# Mutating a minibinder against an EthD domain-containing protein

The target is an EthD domain-containing protein from Dothideomycetes.

Target sequence: MPNDPVSLATLSTLPSTYDPNKPVYMLNLWKYRKEASYRPEHAHLAGDACSGQEALGRYRAAIAPLHPPNTSVIFSSTVLAKILVAENEDWDFVAILKYETLEGFKKAIGSKEYREEVEPHRLAGLEDGRLIVLDKLE

Starting binder sequence: MKEERKQKLLEGILKYLEMLKDENGEIDYDNFNEFDYQVVEEFLPEADPEERAELEEVIAGYREREAAR

Predicted complex (target, then binder):
């Protein structure tokens, strides 16, 4: 399910064009819950009741120390309008982050600290989401 | 949320702000949006005086940018 704990299994097989020394770009598509909903096993991370968006603010703060060096926000936006989308496709927020290498990203997102201390905030705040690895065309 | 965890999130906010700085050490407010502002304001009370001064400067810069639009 798109709003489950992240699995890196799909990264075990990459296209032949993959260059491990080239930067990658991570596309994030978020649909917020109206109210954040922490799972029972994550109750120790829950603070005051908050919106889904506020929980994603906590997520952004929590993940920042895990980012590898030179990670940057390339673009972030809300959604102004939908012209051509799938019927159930409805996003609130879009962001693209640049990582110097895919391996740096995998280390951060694959860590025990991410799963235990960071990811719960995303799971609490998002009704739905996408996380897609992009290769920039030049 | 426990005091220790609030302090960890505050440290994360400061790290995130470093990601938004340009080559001159100045926040690029084109990349600082309403959500970033909300996060800074939420954790401002947890900051010590030096951290608070830095966060208030960021808030002031954002507000100045928004007023000029």
């Amino acid at each position: 399910m798109p709003n489950d704990p992240v699995s890196l299994a799909t990264l075990s097989t990459l296209p032949s064009t993959y260059d491990p020394n080239k930067p990658v770009y991570m596309l994030n598509l978020w649909k917020y819950r109206k109210e954040a909903s922490y799972r029972p096993e994550h109750a120790h991370l829950a603070g005051d009741a908050c919106s889904g968006q506020e929980a994603l603010g906590r997520y952004r703060a929590a993940i920042a120390p895990l980012h590898p060096p030179n990670t940057s926000v390339i673009f972030s936006s809300t959604v102004l309008a939908k012209i051509l989308v799938a019927e159930n496709e409805d996003w609130d927020f879009v962001a693209i982050l640049k990582y110097e290498t895919l391996e740096g990203f995998k280390k951060a997102i694959g860590s025990k600290e991410y799963r235990e201390e960071v990811e719960p905030h995303r799971l609490a705040g998002l009704e739905d989401g996408r996380l897609i690895v992009l290769d920039k065309l030049e | 949320m426990k005091e220790e965890r609030k302090q960890k999130l505050l440290e994360g906010i400061l790290k995130y702000l470093e990601m938004l700085k340009d080559e001159n050490g100045e926040i690029d407010y084109d990349n600082f949006n309403e959500f970033d502002y909300q996060v800074v304001e939420e954790f401002l009370p947890e900051a010590d005086p030096e951290e608070r001064a830095e966060l208030e400067e960021v808030i002031a810069g954002y507000r100045e940018r928004e007023a000029a639009r």

Every structure and outcome below is a computed view of the interface, and none has been measured at the bench.

## Step 1: M19V

Binder Met19, in helix 1, rests against the target's His67 and Thr71. On the matter of M19V, predicted binding suffers. The variant cannot be placed reliably on the target, so there are no new contacts to read. A short, branched valine may lack methionine's reach. The starting design remains the incumbent, the best so far and the basis for the next mutation.

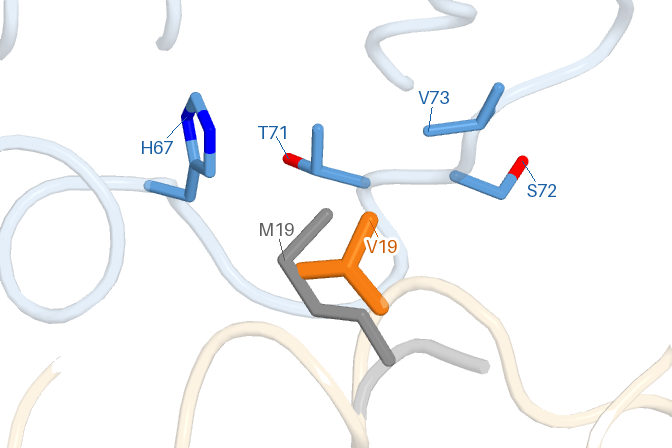
M19V near target His67, Thr71, Ser72 and Val73, with the old side chain gray, the new one orange and target residues blue. Here and below, any dashes link polar atoms that lie close in one sampled model; a bond that most other predictions lack is treated as absent in the text.

## Step 2: I13V

Binder Ile13, in helix 1, leans on target Ala61. With I13V, the binder is predicted to hold the target more firmly. Val13 only grazes Ala61, so trimming one carbon may let the helix settle more comfortably. I13V is carried forward.

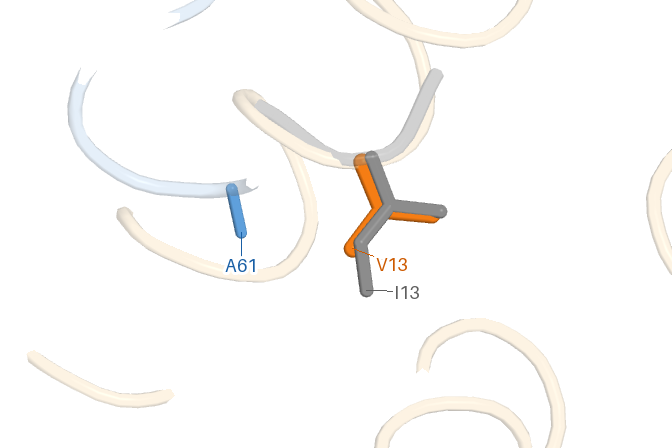
I13V beside target Ala61.

## Step 3: R5I/Q38N

Binder Arg5, in helix 1, lies against target His44 and Leu45, hydrogen bonds to the His44 backbone and forms a salt bridge with Glu117. Binder Gln38, in helix 2, brushes target Gln53 and Glu54. R5I/Q38N on the binder: predicted binding is up against the incumbent.

Ile5 keeps the Leu45 contact, Asn38 has no lasting partner, and binder Lys8 now pairs with Glu117. Isoleucine plausibly suits the nonpolar leucine while lysine takes over the charge pairing, but neither mutation can be credited alone. Both are kept.

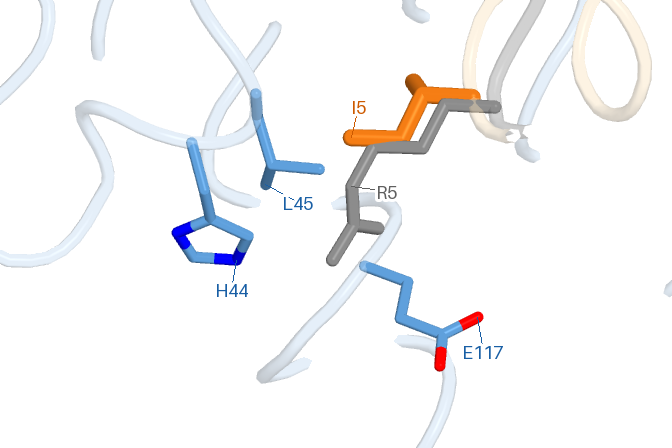
R5I with target His44, Leu45 and Glu117.

## Step 4: M1R

Met1, at the binder's N terminus, touches target Ala46, Gly47 and Arg58. Here is the call for M1R: predicted binding is down. Arg1 makes no persistent contact, perhaps because a positive side chain is a poor neighbour for Arg58. Met1 stays.

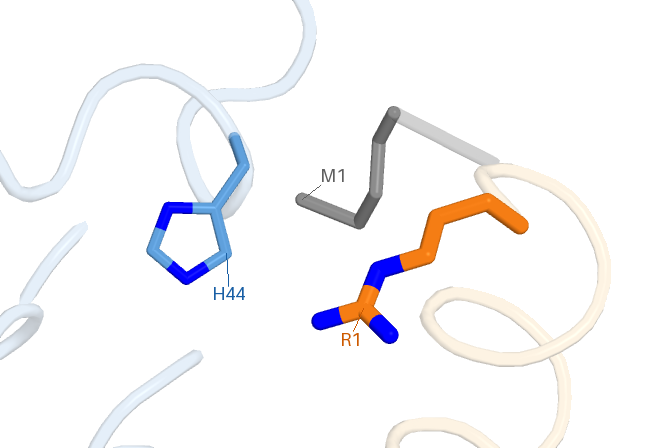
M1R near target His44, with the old binder laid onto the new pose.

## Step 5: K8Q

Binder Lys8, in helix 1, forms salt bridges with target Glu113 and Glu117. As for K8Q, modelled binding is essentially unaffected. Gln8 loses both bridges and finds no replacement. Such charge pairs may add little when water competes for them. The incumbent keeps Lys8.

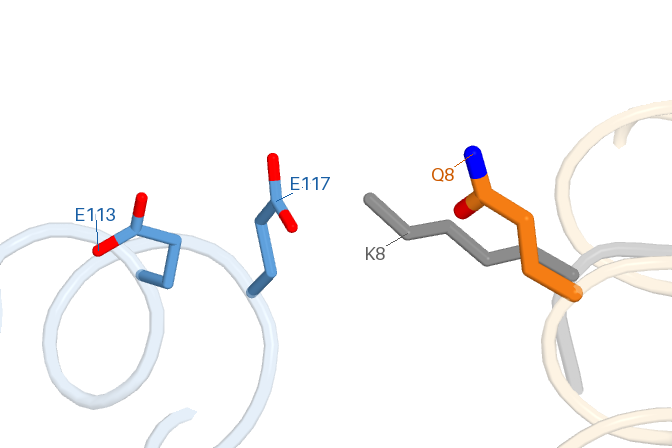
K8Q with target Glu113 and Glu117.

## Step 6: Y16M

Binder Tyr16, in helix 1, lies along target Arg60 and hydrogen bonds to it. With Y16M, the binder is predicted to hold the target far more firmly.

Met16 stays against Arg60 without the hydrogen bond. In the binder's loop, Asn31 gains contact with target Val73 and a hydrogen bond to Ser76, and binder Asn33 meets target Phe93. Binder Met1 releases target Ala46 and Arg58. A flexible methionine probably fits here better than a rigid ring, which may let the loop close in. Y16M joins the incumbent.

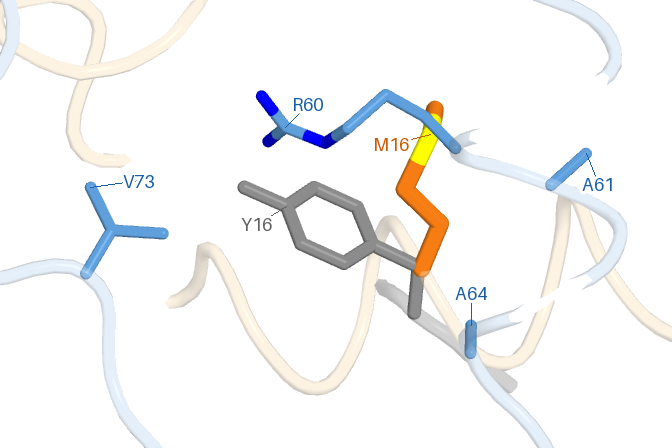
Y16M among target Arg60, Ala61, Ala64 and Val73.

## Step 7: M19N/N38H

In the incumbent, binder Met19 contacts target His67, Thr71 and Ser72, and binder Asn38 now touches target Glu54. M19N/N38H on the binder: computed binding is sharply down.

Asn19 merely skims target Ala64, His38 has no stable partner, and the loop contacts gained in step 6 disappear, although the binder's Met1 and Asn33 pick up others. Losing methionine's long nonpolar side chain is a likely cause, in line with M19V, but His38 may share the blame. Neither is kept.

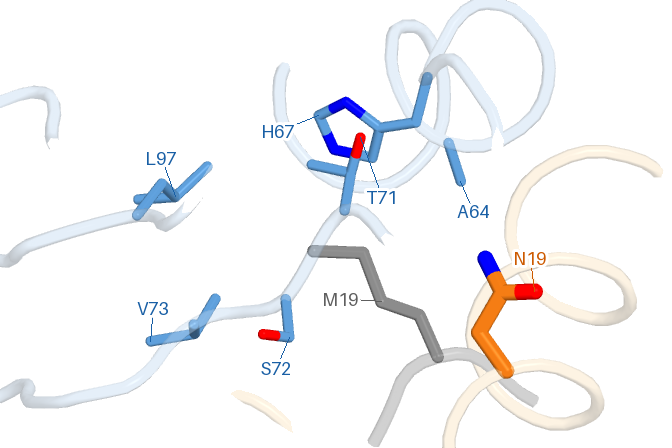
M19N with target Ala64, His67, Thr71, Ser72, Val73 and Leu97.

## Step 8: V39F

Binder Val39, in helix 2, sits against target Gly57 and Ala61. The call for V39F: predicted binding is far down. No dependable binding arrangement emerges. These small target residues allow a close approach, which probably leaves no room for a phenyl ring. Val39 stays.

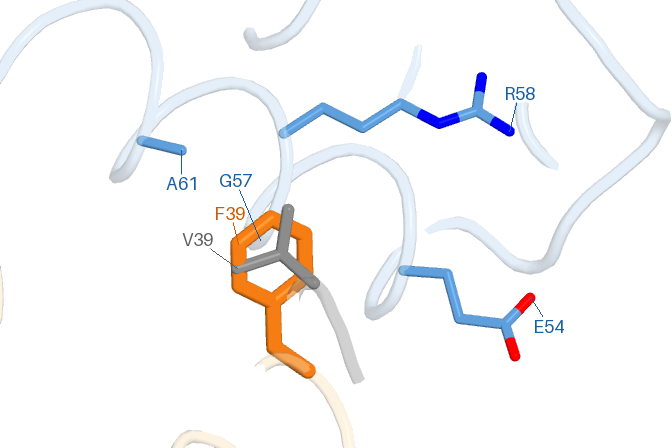
V39F with target Glu54, Gly57, Arg58 and Ala61.

## Step 9: G12M

Binder Gly12, in helix 1, makes only glancing contact with target Ala61, Ala64 and Pro65. On the matter of G12M, predicted binding suffers badly.

Met12 reaches target Arg58, Ala61 and Ala62, but the binder shifts. Its Lys6 gains a salt bridge with target Asp48, while its Lys8 loses both glutamates and its Met1 leaves target Gly47. The added side chain seems to wedge the binder out of its preferred position. The mutation is dropped.

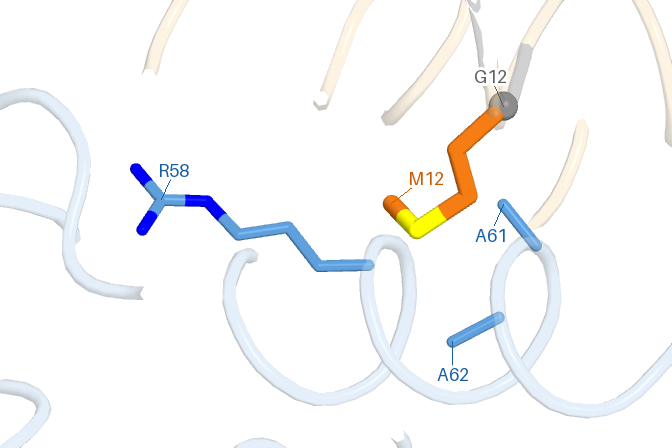
G12M with target Arg58, Ala61 and Ala62, the old binder laid onto the new pose.

## Step 10: M1T

The binder's terminal Met1 now rests on target Gly47. With M1T, the binder is expected to hold the target much less firmly.

Thr1 finds no regular partner, and the loop contacts from step 6 are lost despite gains elsewhere. As with M1R, a polar replacement fails to take methionine's place, though the contacts do not readily explain so large a drop. The incumbent stands.

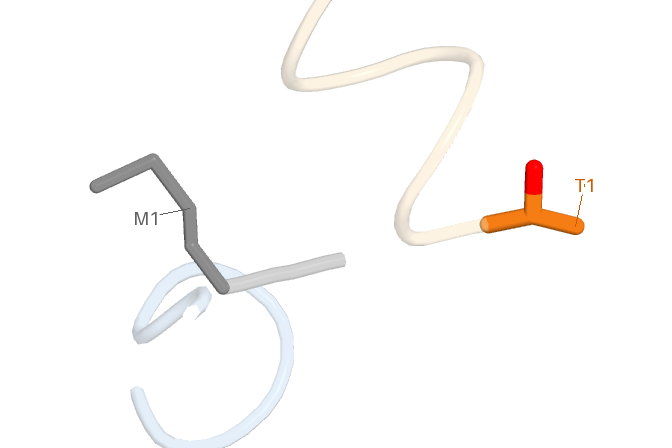
M1T with the old binder laid onto the new pose and no target residue close enough to draw.

## Step 11: F35W

Binder Phe35, in helix 2, nestles among target Trp30, Tyr32, Leu56, Arg60 and Phe93. F35W on the binder: predicted binding is down against the incumbent.

Trp35 hydrogen bonds to Tyr32 and trades Leu56 for target Gln53. Binder Asn31 loses its bond to target Ser76, and binder Asn33 moves from Phe93 to Ser76. The larger ring may crowd the site and disturb the adjoining loop. Phe35 stays.

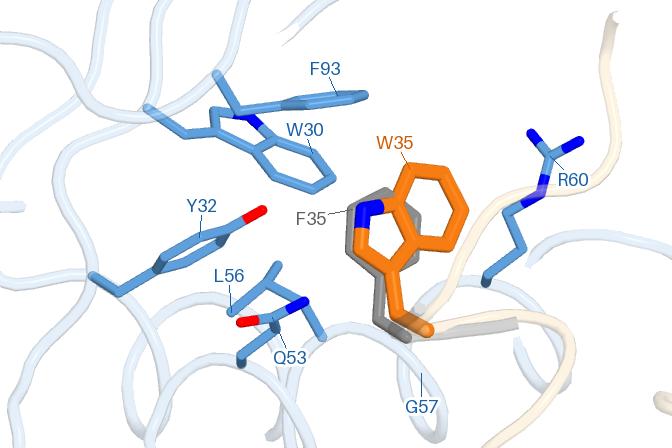
F35W among target Trp30, Tyr32, Gln53, Leu56, Arg60 and Phe93.

## Step 12: N33K

Asn33, in the binder's loop, touches target Phe93. Here is the call for N33K: modelled binding is steeply down.

Lys33 does not settle on the target. Binder Asn31 loses target Val73 and Ser76, and binder Val39 loses target Ala61. A long, charged lysine may be unable to support the loop shape that a compact asparagine allows. It is not kept.

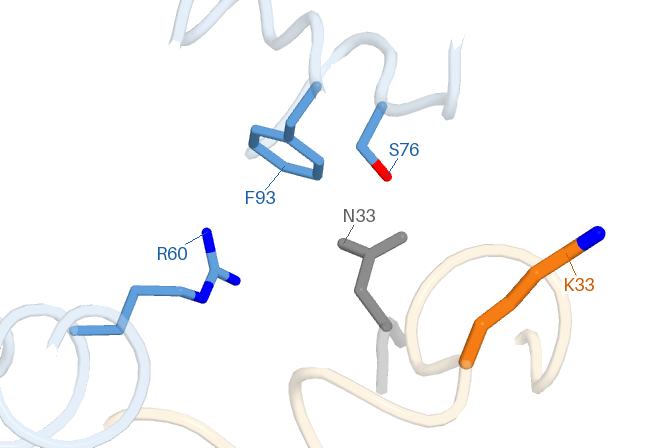
N33K with target Arg60, Ser76 and Phe93.

## Step 13: G12I

Binder Gly12 lies just within reach of target Ala61, Ala64 and Pro65. As for G12I, predicted binding suffers heavily.

Ile12 presses on target Ala61 and Ala62, and the binder again shifts, pairing its Lys6 with target Asp48 and breaking its Lys8 salt bridges. A branched side chain and a flexible one give much the same result, which suggests that bulk itself is the problem. Gly12 stays.

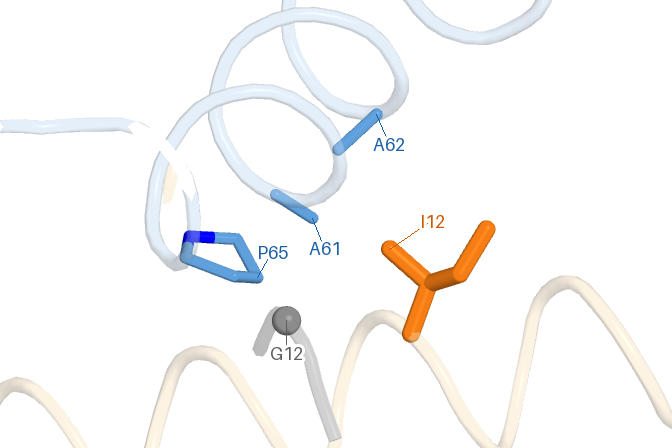
G12I with target Ala61, Ala62 and Pro65.

## Step 14: F35E

The ring of binder Phe35 contacts target Trp30, Tyr32, Leu56, Arg60 and Phe93. With F35E, the binder is predicted to hold the target about as firmly.

Glu35 hydrogen bonds to Tyr32 and lies against it, Gln53 and Leu56, while binder Glu34 also reaches target Gln53. The loop contacts survive, unlike with tryptophan. The new interactions may offset the lost ring, so size could matter more here than aromatic character. With no gain, the incumbent keeps Phe35.

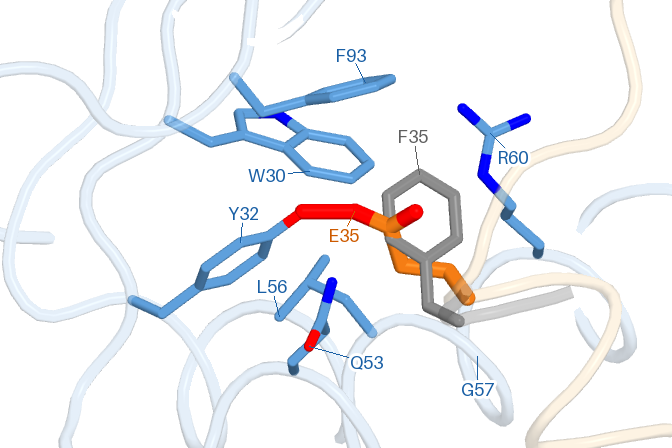
F35E among target Trp30, Tyr32, Gln53, Leu56, Arg60 and Phe93.

## Step 15: V13M/V39Q

Binder Val13 grazes target Ala61, and binder Val39 sits on target Gly57 and Ala61. V13M/V39Q on the binder: computed binding is far below the incumbent's.

Met13 still only skims Ala61. Gln39 touches Gly57 and hydrogen bonds to its backbone but leaves Ala61, and the loop contacts from step 6 vanish. Both mutations add bulk where I13V and V39F suggest space is tight, so either could be responsible. Both are dropped.

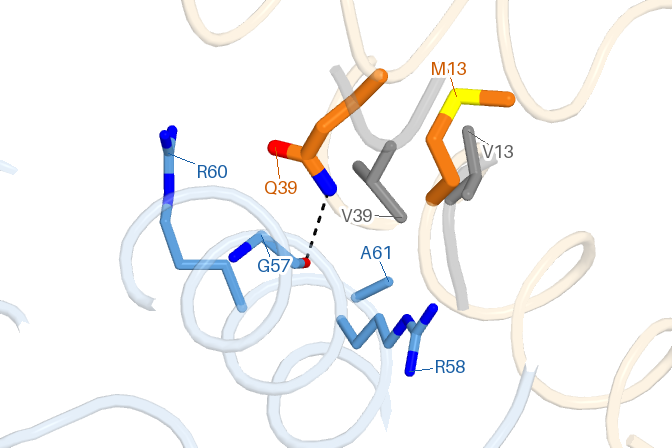
V13M and V39Q with target Gly57, Arg58, Arg60 and Ala61.

## Step 16: V13N/E42W

Binder Val13 lightly touches target Ala61, while binder Glu42, in helix 2, lies against target Arg58 in a salt bridge. The call for V13N/E42W: predicted binding is sharply down.

Asn13 remains marginal at Ala61. Trp42 turns to target Gln53 and Glu54, and the same loop contacts are lost. The missing salt bridge is a plausible cause, though a polar residue at position 13 may also cost something. The incumbent is unchanged.

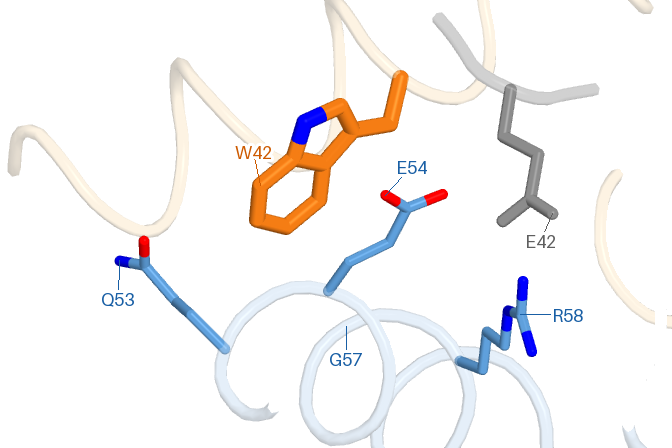
E42W with target Gln53, Glu54, Gly57 and Arg58.

## Step 17: N38L

Binder Asn38, in helix 2, touches target Glu54. On the matter of N38L, predicted binding improves.

Leu38 covers both target Gln53 and Glu54, although binder Val39 loses target Ala61. Glutamine and glutamate have nonpolar carbon stems beneath their polar tips, and leucine probably fits these better than asparagine does. N38L is carried forward.

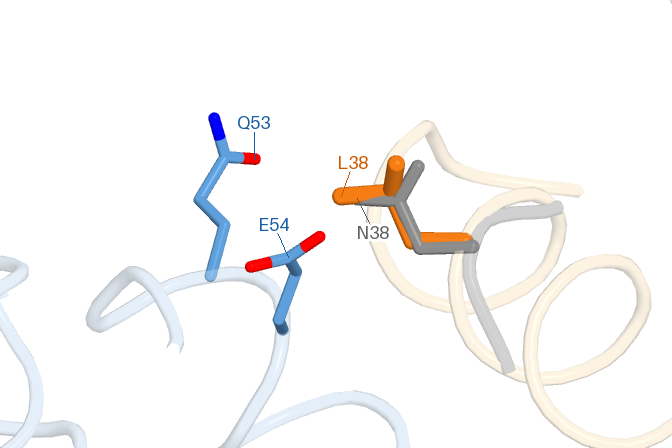
N38L with target Gln53 and Glu54.

## Step 18: E42Q

Binder Glu42 still lies against target Arg58 and pairs with its charge. With E42Q, the binder is predicted to hold the target far less firmly.

Gln42 moves to target Glu54 and hydrogen bonds to its backbone. The binder's Leu9 and Phe43 now meet Arg58, while its Met19, Asn31 and Asn33 lose target Ser72, Val73 and Phe93, respectively. Glutamine nearly matches glutamate in size, so the lost negative charge is the likely cause. Glu42 stays.

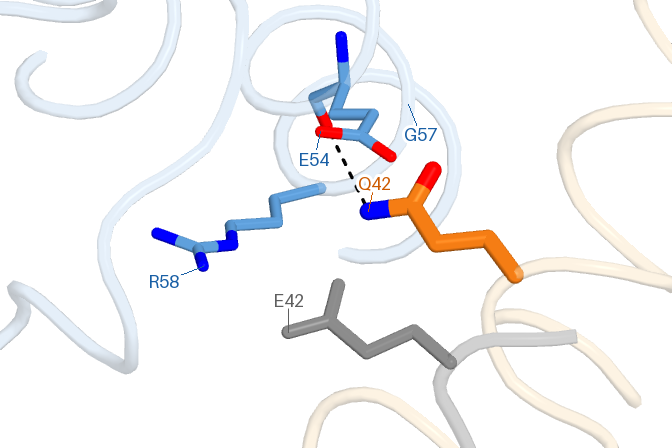
E42Q with target Glu54, Gly57 and Arg58.

## The resulting design: R5I/I13V/Y16M/Q38L

The best design overall is the incumbent from step 17. It is predicted to bind far better than the start, and its interface is modelled with confidence.

Final binder sequence: MKEEIKQKLLEGVLKMLEMLKDENGEIDYDNFNEFDYLVVEEFLPEADPEERAELEEVIAGYREREAAR

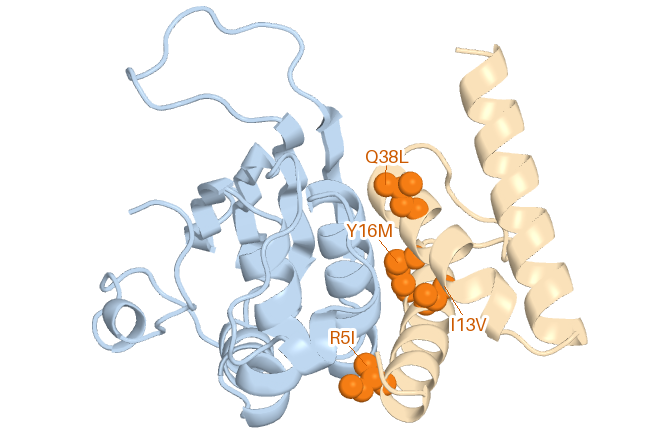
The whole final complex, with the target pale blue, the binder pale orange and the side chains that differ from the start as orange spheres.

## What this target wants from a binder

The predictions favor a close fit against the target helix that carries Gly57, Arg58, Arg60 and Ala61. Facing its small residues, the binder does best with glycine at 12 and valine at 13 and 39. Extra bulk there is disfavored even when it adds contacts.

Around that centre, the predictions favor nonpolar side chains on the binder. Met16 against target Arg60 gives the largest gain, and Leu38 suits target Gln53 and Glu54. Binder Met19, reaching target His67, Thr71 and Ser72, and binder Met1, near target Gly47, outperform the replacements tried. Binder Ile5 beside target Leu45 fits the pattern but is only tested in a pair.

Among polar contacts, the predictions favor a negative charge at binder position 42 opposite target Arg58, and asparagine over lysine at 33 beside target Phe93. Many weaker variants lose the contacts of the binder's Asn31 and Asn33, although that may be a symptom of a poor fit. Binder Asp36 pairs with target Arg60 but is never varied, and the salt bridges of binder Lys8 appear dispensable. Position 35 accepts phenylalanine or glutamate.

The changes to avoid in the binder, as predicted, are large side chains at 12 and 39, tyrosine at 16, tryptophan at 35, lysine at 33, shorter or polar substitutes for Met1 and Met19, and removing the charge at 42.